# A nanobody against a bacterial Dabb family protein

The surface this nanobody covered was a mostly helical patch on a bacterial Dabb family protein, with a nonpolar middle and charged edges. The effects reported here were those anticipated by a structure prediction model, from computed structures, and real binding may differ.

Target sequence: MSRYRHIVLFWLKDASPAGIAEAREKLLSLQGRIPGLVSLEAEPDAERSERSCDLCLDTLFDSKAALDAYRTHPAHLPVIAYMKEHAAKSCTADYPVR

Starting nanobody: QVQLVESGGGLVQAGGSLRLSCAASERLENVKWMGWFRQAPGKEREFVAAIFWEDGITDYADSVKGRFTISRDNNKNTISLQMNSLKPEDTAVYYCAAVVLLDPDNPKDFDVHWGQGTQVTVSS

Co-folded model of the target and the binder:
Amino acid sequence: MSRYRHIVLFWLKDASPAGIAEAREKLLSLQGRIPGLVSLEAEPDAERSERSCDLCLDTLFDSKAALDAYRTHPAHLPVIAYMKEHAAKSCTADYPVR
Amino acid sequence: QVQLVESGGGLVQAGGSLRLSCAASERLENVKWMGWFRQAPGKEREFVAAIFWEDGITDYADSVKGRFTISRDNNKNTISLQMNSLKPEDTAVYYCAAVVLLDPDNPKDFDVHWGQGTQVTVSS
């Protein structure tokens, strides 16, 4: 089974350095808590161009099934609620890794 | 609509035990998992334990592993949390949660039901 990558770009309602840092810490709280999560990076955009997001989540899962389980996993729920309140917009990319 | 109702909270001495229960007011369809969260004063709500409906696999927060046991009633959408070796740090409002798929074929399409919470207080 192919490993699976899940990337989310966030545009935050509070895009100040402090607002971005708070959101980043919320995403990092998932580390060690999600079965099948191989790696997680959450980093602010460094270039700050007109097309840039504010914060990028980059996750790698053992399989698509692991990603699907993560979507509803209990540890993920507080993070979903946080981002629903604090993100103005998001977009995602999900794809198998060779 | 569907409501989750917790029971079994209370005051207990450190080292003691409590058993929490959570029942849905109506039968839930397409349950993915049910579980427990807790929130202490001035802290964020944190995950405690979950049991997944399809395979019965359980998951626990590190802080409670080995002390707490989640179980389900196979005939109903009801769960329990047995809490042993309680510590003052376990003091919190405990919330039952259920995640249900709105579309069984689409894992992105789900809903979360929360209970009203039950207080657990562990004194030294």

Residues are numbered sequentially along each chain, not by an antibody scheme. At the start, the target's P74 sat among the binder's W33 (CDR1), A50 and F52 (CDR2), and framework residues F37 and F47. From CDR3, V99, F110 and V112 covered a strip formed by the target's R71, T72, L77 and I80. Each variant was made from the best design so far, the parent, and compared with it.

## The CDR1 and CDR2 side

V31L, in CDR1, was predicted to improve binding. Neither valine nor the longer leucine held a steady contact with the target, so the interface offered no explanation. This variant became the parent.

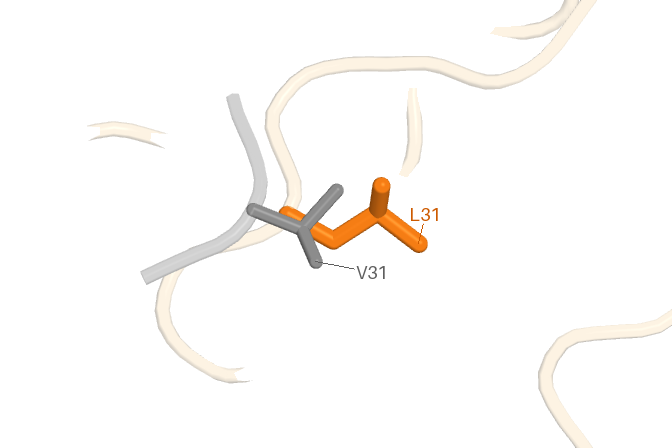
V31L, with no target residue near enough to draw; in the close-ups, old side chains are gray, new ones orange and target residues blue. Only one of the repeated predictions is pictured each time, with dashes for its possible hydrogen bonds; the description keeps to bonds found in a majority of the models.

F52Y, in CDR2, ranked worse. Phenylalanine had rested on the target's P74, whereas tyrosine lay against its A69. The binder's W33 traded its hydrogen bond to the target's T72 backbone for bonds to the T72 side chain and A69 backbone, and left L77, while the binder's F37 lost the target's P78. In this parent, the added hydroxyl seemed to favor a poorer seating.

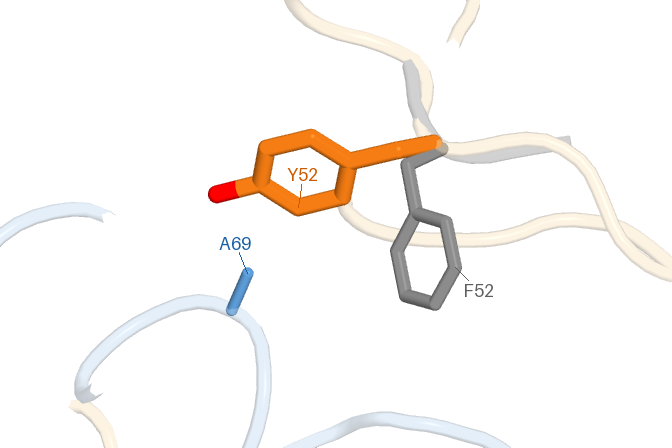
F52Y beside the target's A69, with the old binder laid onto the new pose.

The predicted effect of F52L was negative. Leucine made no steady contact where the ring had met the target's P74, and the binder's A50 lost that proline too. Aromatic rings stack well on proline, but the next edits would have to be read before generalizing about this position.

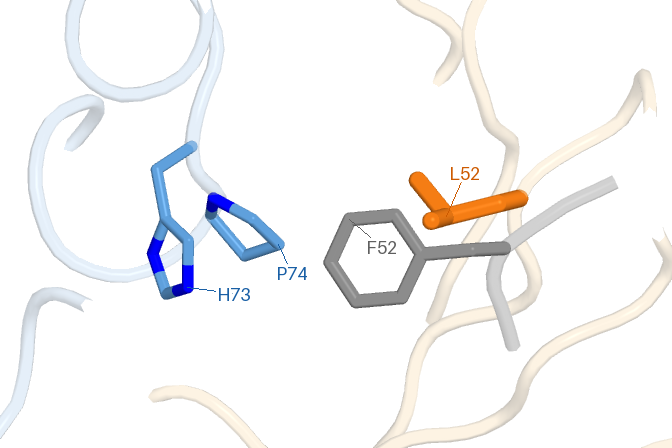
F52L near the target's H73 and P74.

## CDR3 and the helix around R71

P107Y, in CDR3, was predicted to impair binding. Proline had leaned on the target's D68; tyrosine moved onto R71, and the pose shifted. The binder's W33 swung toward the target's A69, giving up its T72 backbone bond and L77, and the binder's F37 lost the target's P78. Proline restricts the backbone, so it may have helped shape the loop.

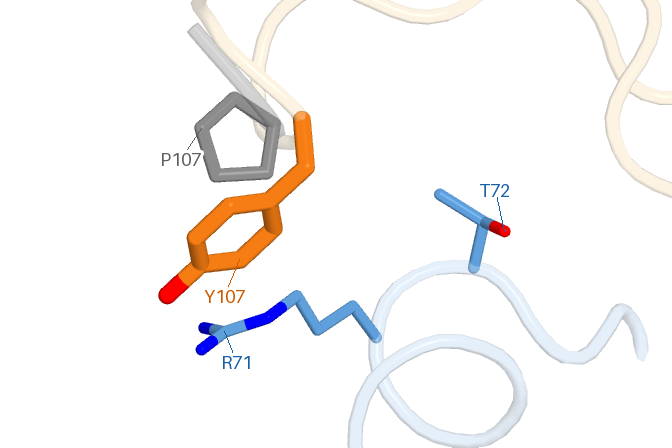
P107Y with the target's R71 and T72, the old binder laid onto the new pose.

Together, F52Y and V112I ranked worse. In CDR3, isoleucine touched the target's L77 just as valine had. Tyrosine again left the target's P74 for A69, with much the same rearrangement as F52Y alone, which the extra methyl group at 112 did not prevent.

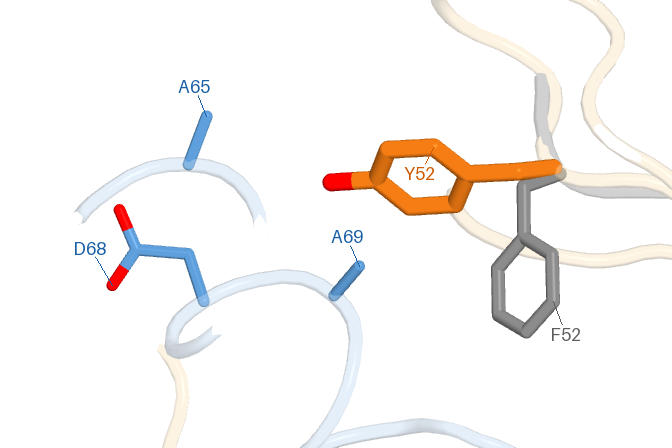
F52Y with the target's A65, D68 and A69, the old binder laid onto the new pose.

F52M with P107R had a strongly negative predicted effect. The model could not place this binder reliably. Flexible chains had replaced the rings that met the target's P74 and D68, but neither edit could be blamed separately.

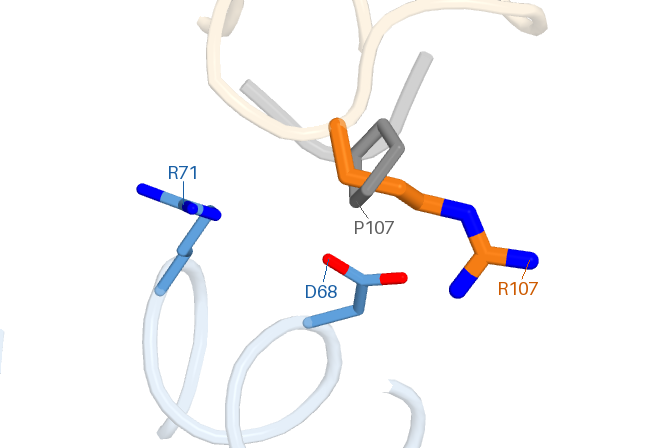
P107R near the target's D68 and R71.

## Position 101, beside the target's T72

L101Y, in CDR3, ranked below the parent. Leucine had only grazed the target's T72, and the larger tyrosine merely brushed D68 and T72. The added bulk found no real packing, though that hardly explained the decline.

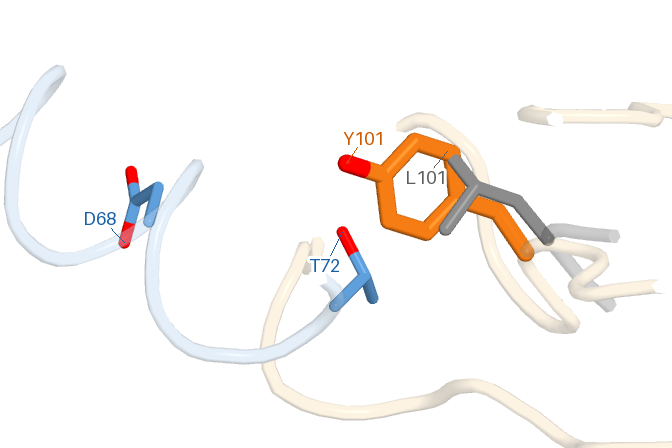
L101Y near the target's D68 and T72.

Combining F52Y with L101N was predicted to impair binding. Tyrosine moved from the target's P74 to A69, and asparagine lost leucine's faint contact with T72. The binder's K32 gained the target's T72, and its K108 was no longer close to the like-charged R71, but these changes evidently did not compensate.

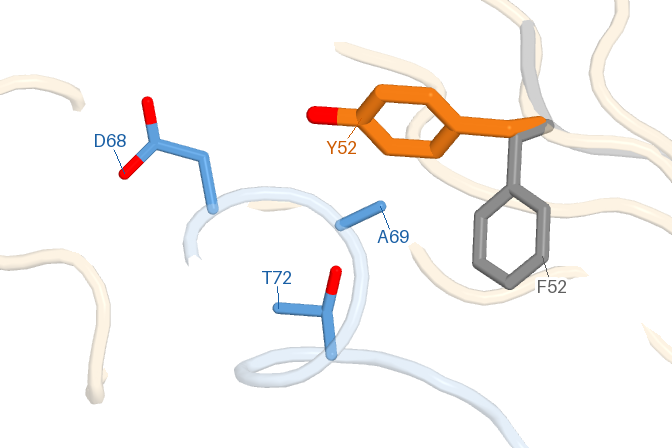
F52Y with the target's D68, A69 and T72, the old binder laid onto the new pose.

For L101I, the predicted effect was negative. Isoleucine skimmed the target's T72 as leucine had. The binder's E44 and W114 gained packing on the target's K26 and L77, respectively, while its A50 lost P74, leaving no clear cause.

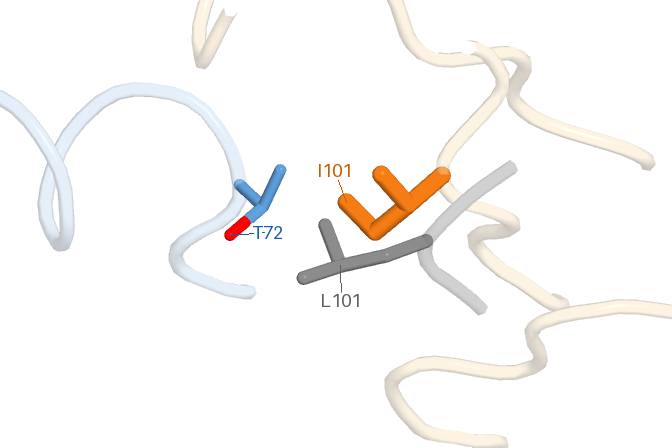
L101I beside the target's T72.

L101N alone also ranked worse. The small polar side chain had no steady target contact. Since aromatic, branched and polar replacements all fell short at a position that scarcely met the target, leucine may have been supporting CDR3 itself.

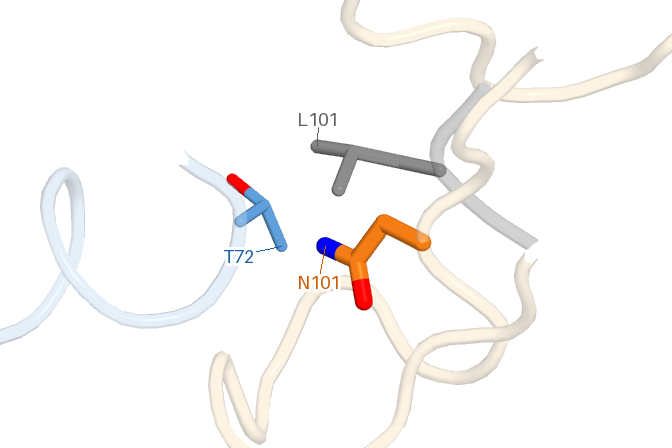
L101N near the target's T72.

## The faces over P74 and T72

A50L, in CDR2, paired with P107Y was predicted to impair binding. The new residues kept the old partners, the target's P74 and D68, but the binder's F52 lost P74. Leucine may have crowded it out, although P107Y had already ranked worse alone.

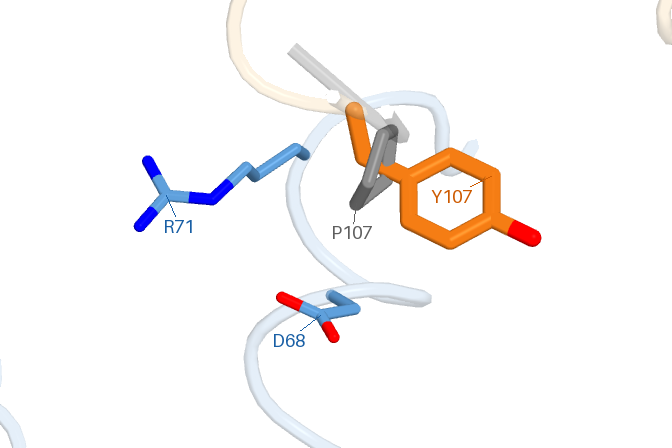
P107Y with the target's D68 and R71.

F52V ranked about level with the parent and was not kept. Valine did not reach the target's P74, and the binder's A50 lost it too, while its W114 gained the target's L77. F52L had suffered the same losses and ranked worse, so contact with P74 could not alone explain the results at 52.

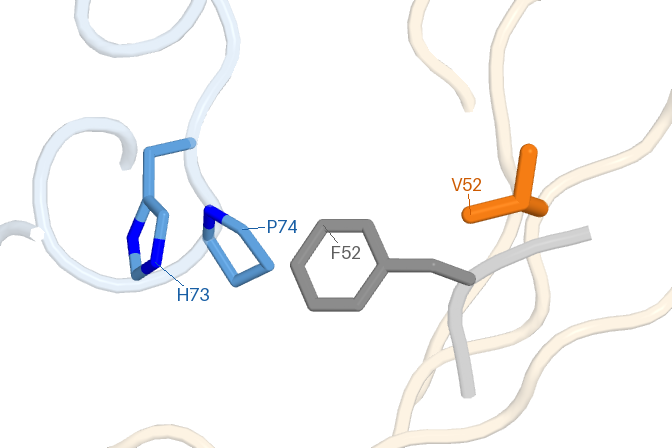
F52V near the target's H73 and P74.

F110D, in CDR3, was predicted to impair binding severely. Phenylalanine had spanned the target's R71, T72 and I80; with aspartate, no dependable pose emerged. Despite the nearby arginine, a short charged group was probably a poor substitute for a broad nonpolar ring.

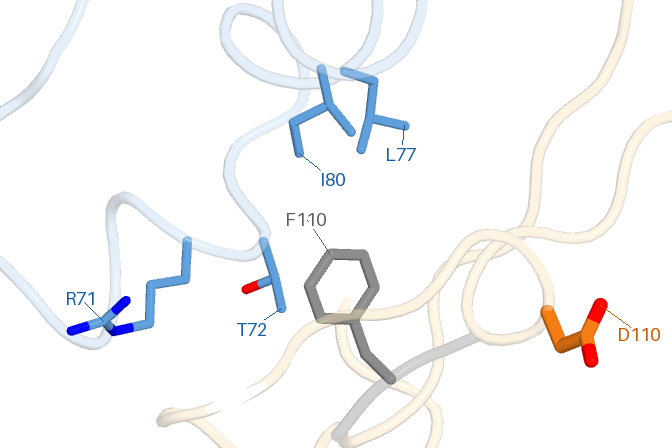
F110D with the target's R71, T72, L77 and I80, the variant laid onto the earlier design's pose.

The pair F52I and P107Y ranked far worse. The parent's contacts with the target's P74 and D68 gave way to an uncertain placement. This exceeded the cost of P107Y alone, suggesting that disturbing both loops compounded the damage.

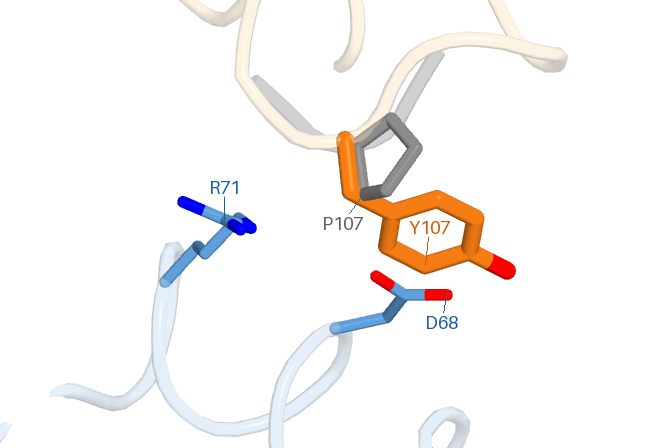
P107Y near the target's D68 and R71.

For W33V with F110G, the predicted effect was strongly negative, and the model settled on no trustworthy pose. Tryptophan had bonded to the target's T72 backbone and covered P74 and L77, while phenylalanine had covered R71, T72 and I80. Valine and glycine could supply neither that side-chain hydrogen bond nor the aromatic surface, though each edit's share remained unknown.

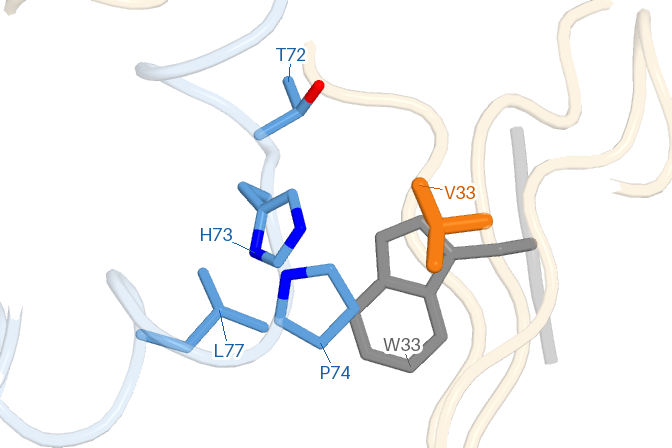
W33V with the target's T72, H73, P74 and L77.

F52Y plus N106D ranked worse. CDR3 position 106 had no steady target contact as either asparagine or aspartate. Tyrosine went from the target's P74 to A69, and the other contacts changed as with F52Y alone.

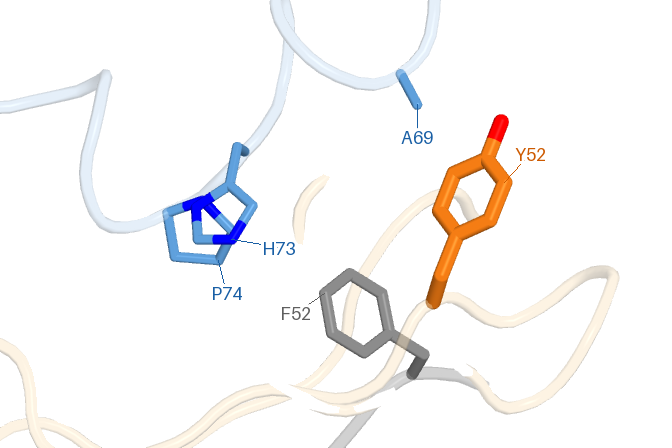
F52Y with the target's A69, H73 and P74.

F52Y with V99L was predicted to improve binding greatly, and became the new parent. In CDR3, valine had touched the target's T72 and L77, whereas leucine packed only on T72. Tyrosine now stayed lightly against the target's H73 and P74 instead of moving to A69. The binder's F47 gained the target's A75 and its D59 formed a hydrogen bond to H73, while its F110 lost R71.

F52Y alone had ranked worse, so V99L made the difference in that background, perhaps because the longer side chain seated the binder better. V99L was never tried alone, leaving open whether tyrosine helped.

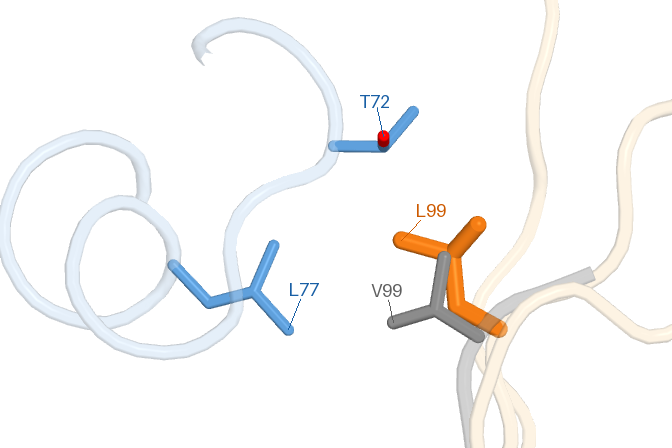
V99L with the target's T72 and L77.

## The polar rim of CDR1 and CDR2

K32R with D59N had a roughly neutral predicted effect and was not kept. In CDR1, arginine packed against and hydrogen-bonded to the target's T72, which lysine had only brushed. In CDR2, uncharged asparagine lost aspartate's salt bridge to the target's R33 and its hydrogen bond to H73. The binder's Y52 also settled onto the target's P74, so gains and losses may have cancelled.

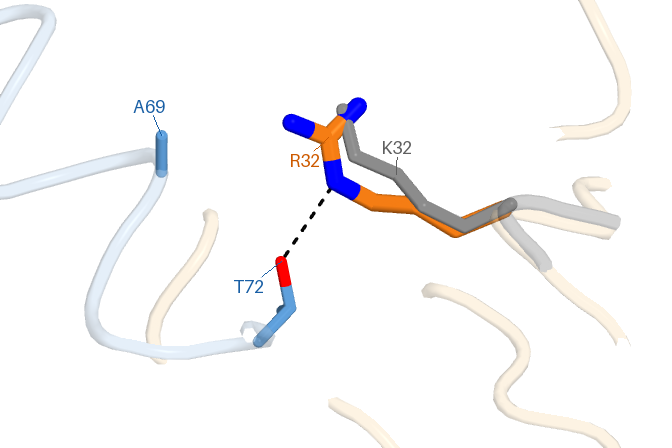
K32R with the target's A69 and T72.

E54S and D55N, in CDR2, left the ranking essentially unchanged, and the parent stayed. Neither position contacted the target steadily before or after, although the binder's K32 gained packing on the target's T72. These negative charges appeared to matter little.

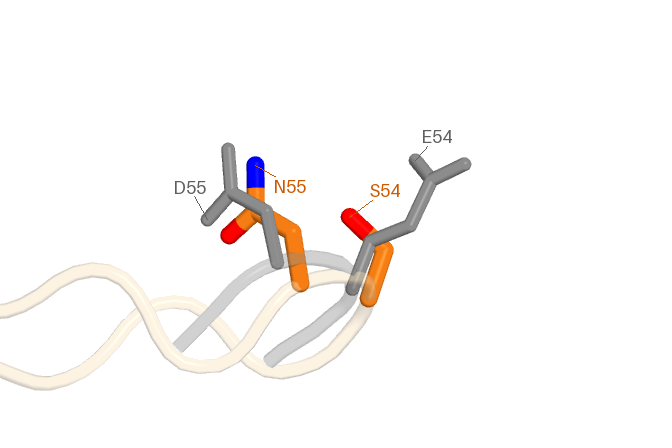
E54S and D55N, with no target residue near enough to draw.

## What the predictions favored on this surface

The best design carried V31L, F52Y and V99L. It ranked far better than the start, with a confidently modelled interface.

Final nanobody: QVQLVESGGGLVQAGGSLRLSCAASERLENLKWMGWFRQAPGKEREFVAAIYWEDGITDYADSVKGRFTISRDNNKNTISLQMNSLKPEDTAVYYCAALVLLDPDNPKDFDVHWGQGTQVTVSS

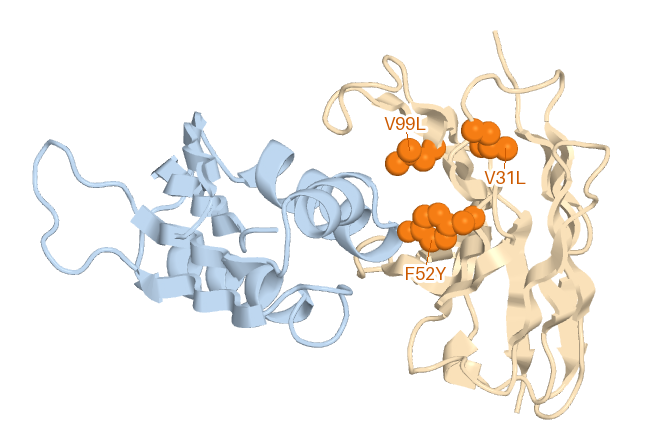
The final complex, with the target pale blue, the binder pale orange and side chains that differ from the start as orange spheres.

The predictions favored nonpolar cover over the target's P74 and L77, supplied by the binder's W33, F37, F47, A50 and V112, with W33 also bonding to the target's T72 backbone. On T72 itself, they favored an aromatic ring at binder position 110 and leucine at 99, the latter tested only alongside Y52. Proline at 107 and leucine at 101 outranked every variant that replaced them, and leucine at 31 helped for unclear reasons.

At the edge, the binder's acidic E44 and D59 paired with the target's K26 and R33, although their individual worth was not isolated. Positions 54 and 55 tolerated neutral polar residues.

The changes to avoid, by these predictions, were aspartate at 110, stripping the rings from 33 and 110 together, replacing P107, and putting leucine at 52 or tyrosine there without L99. Variants that drew the binder toward the target's A69 and away from L77 and P78 consistently ranked worse.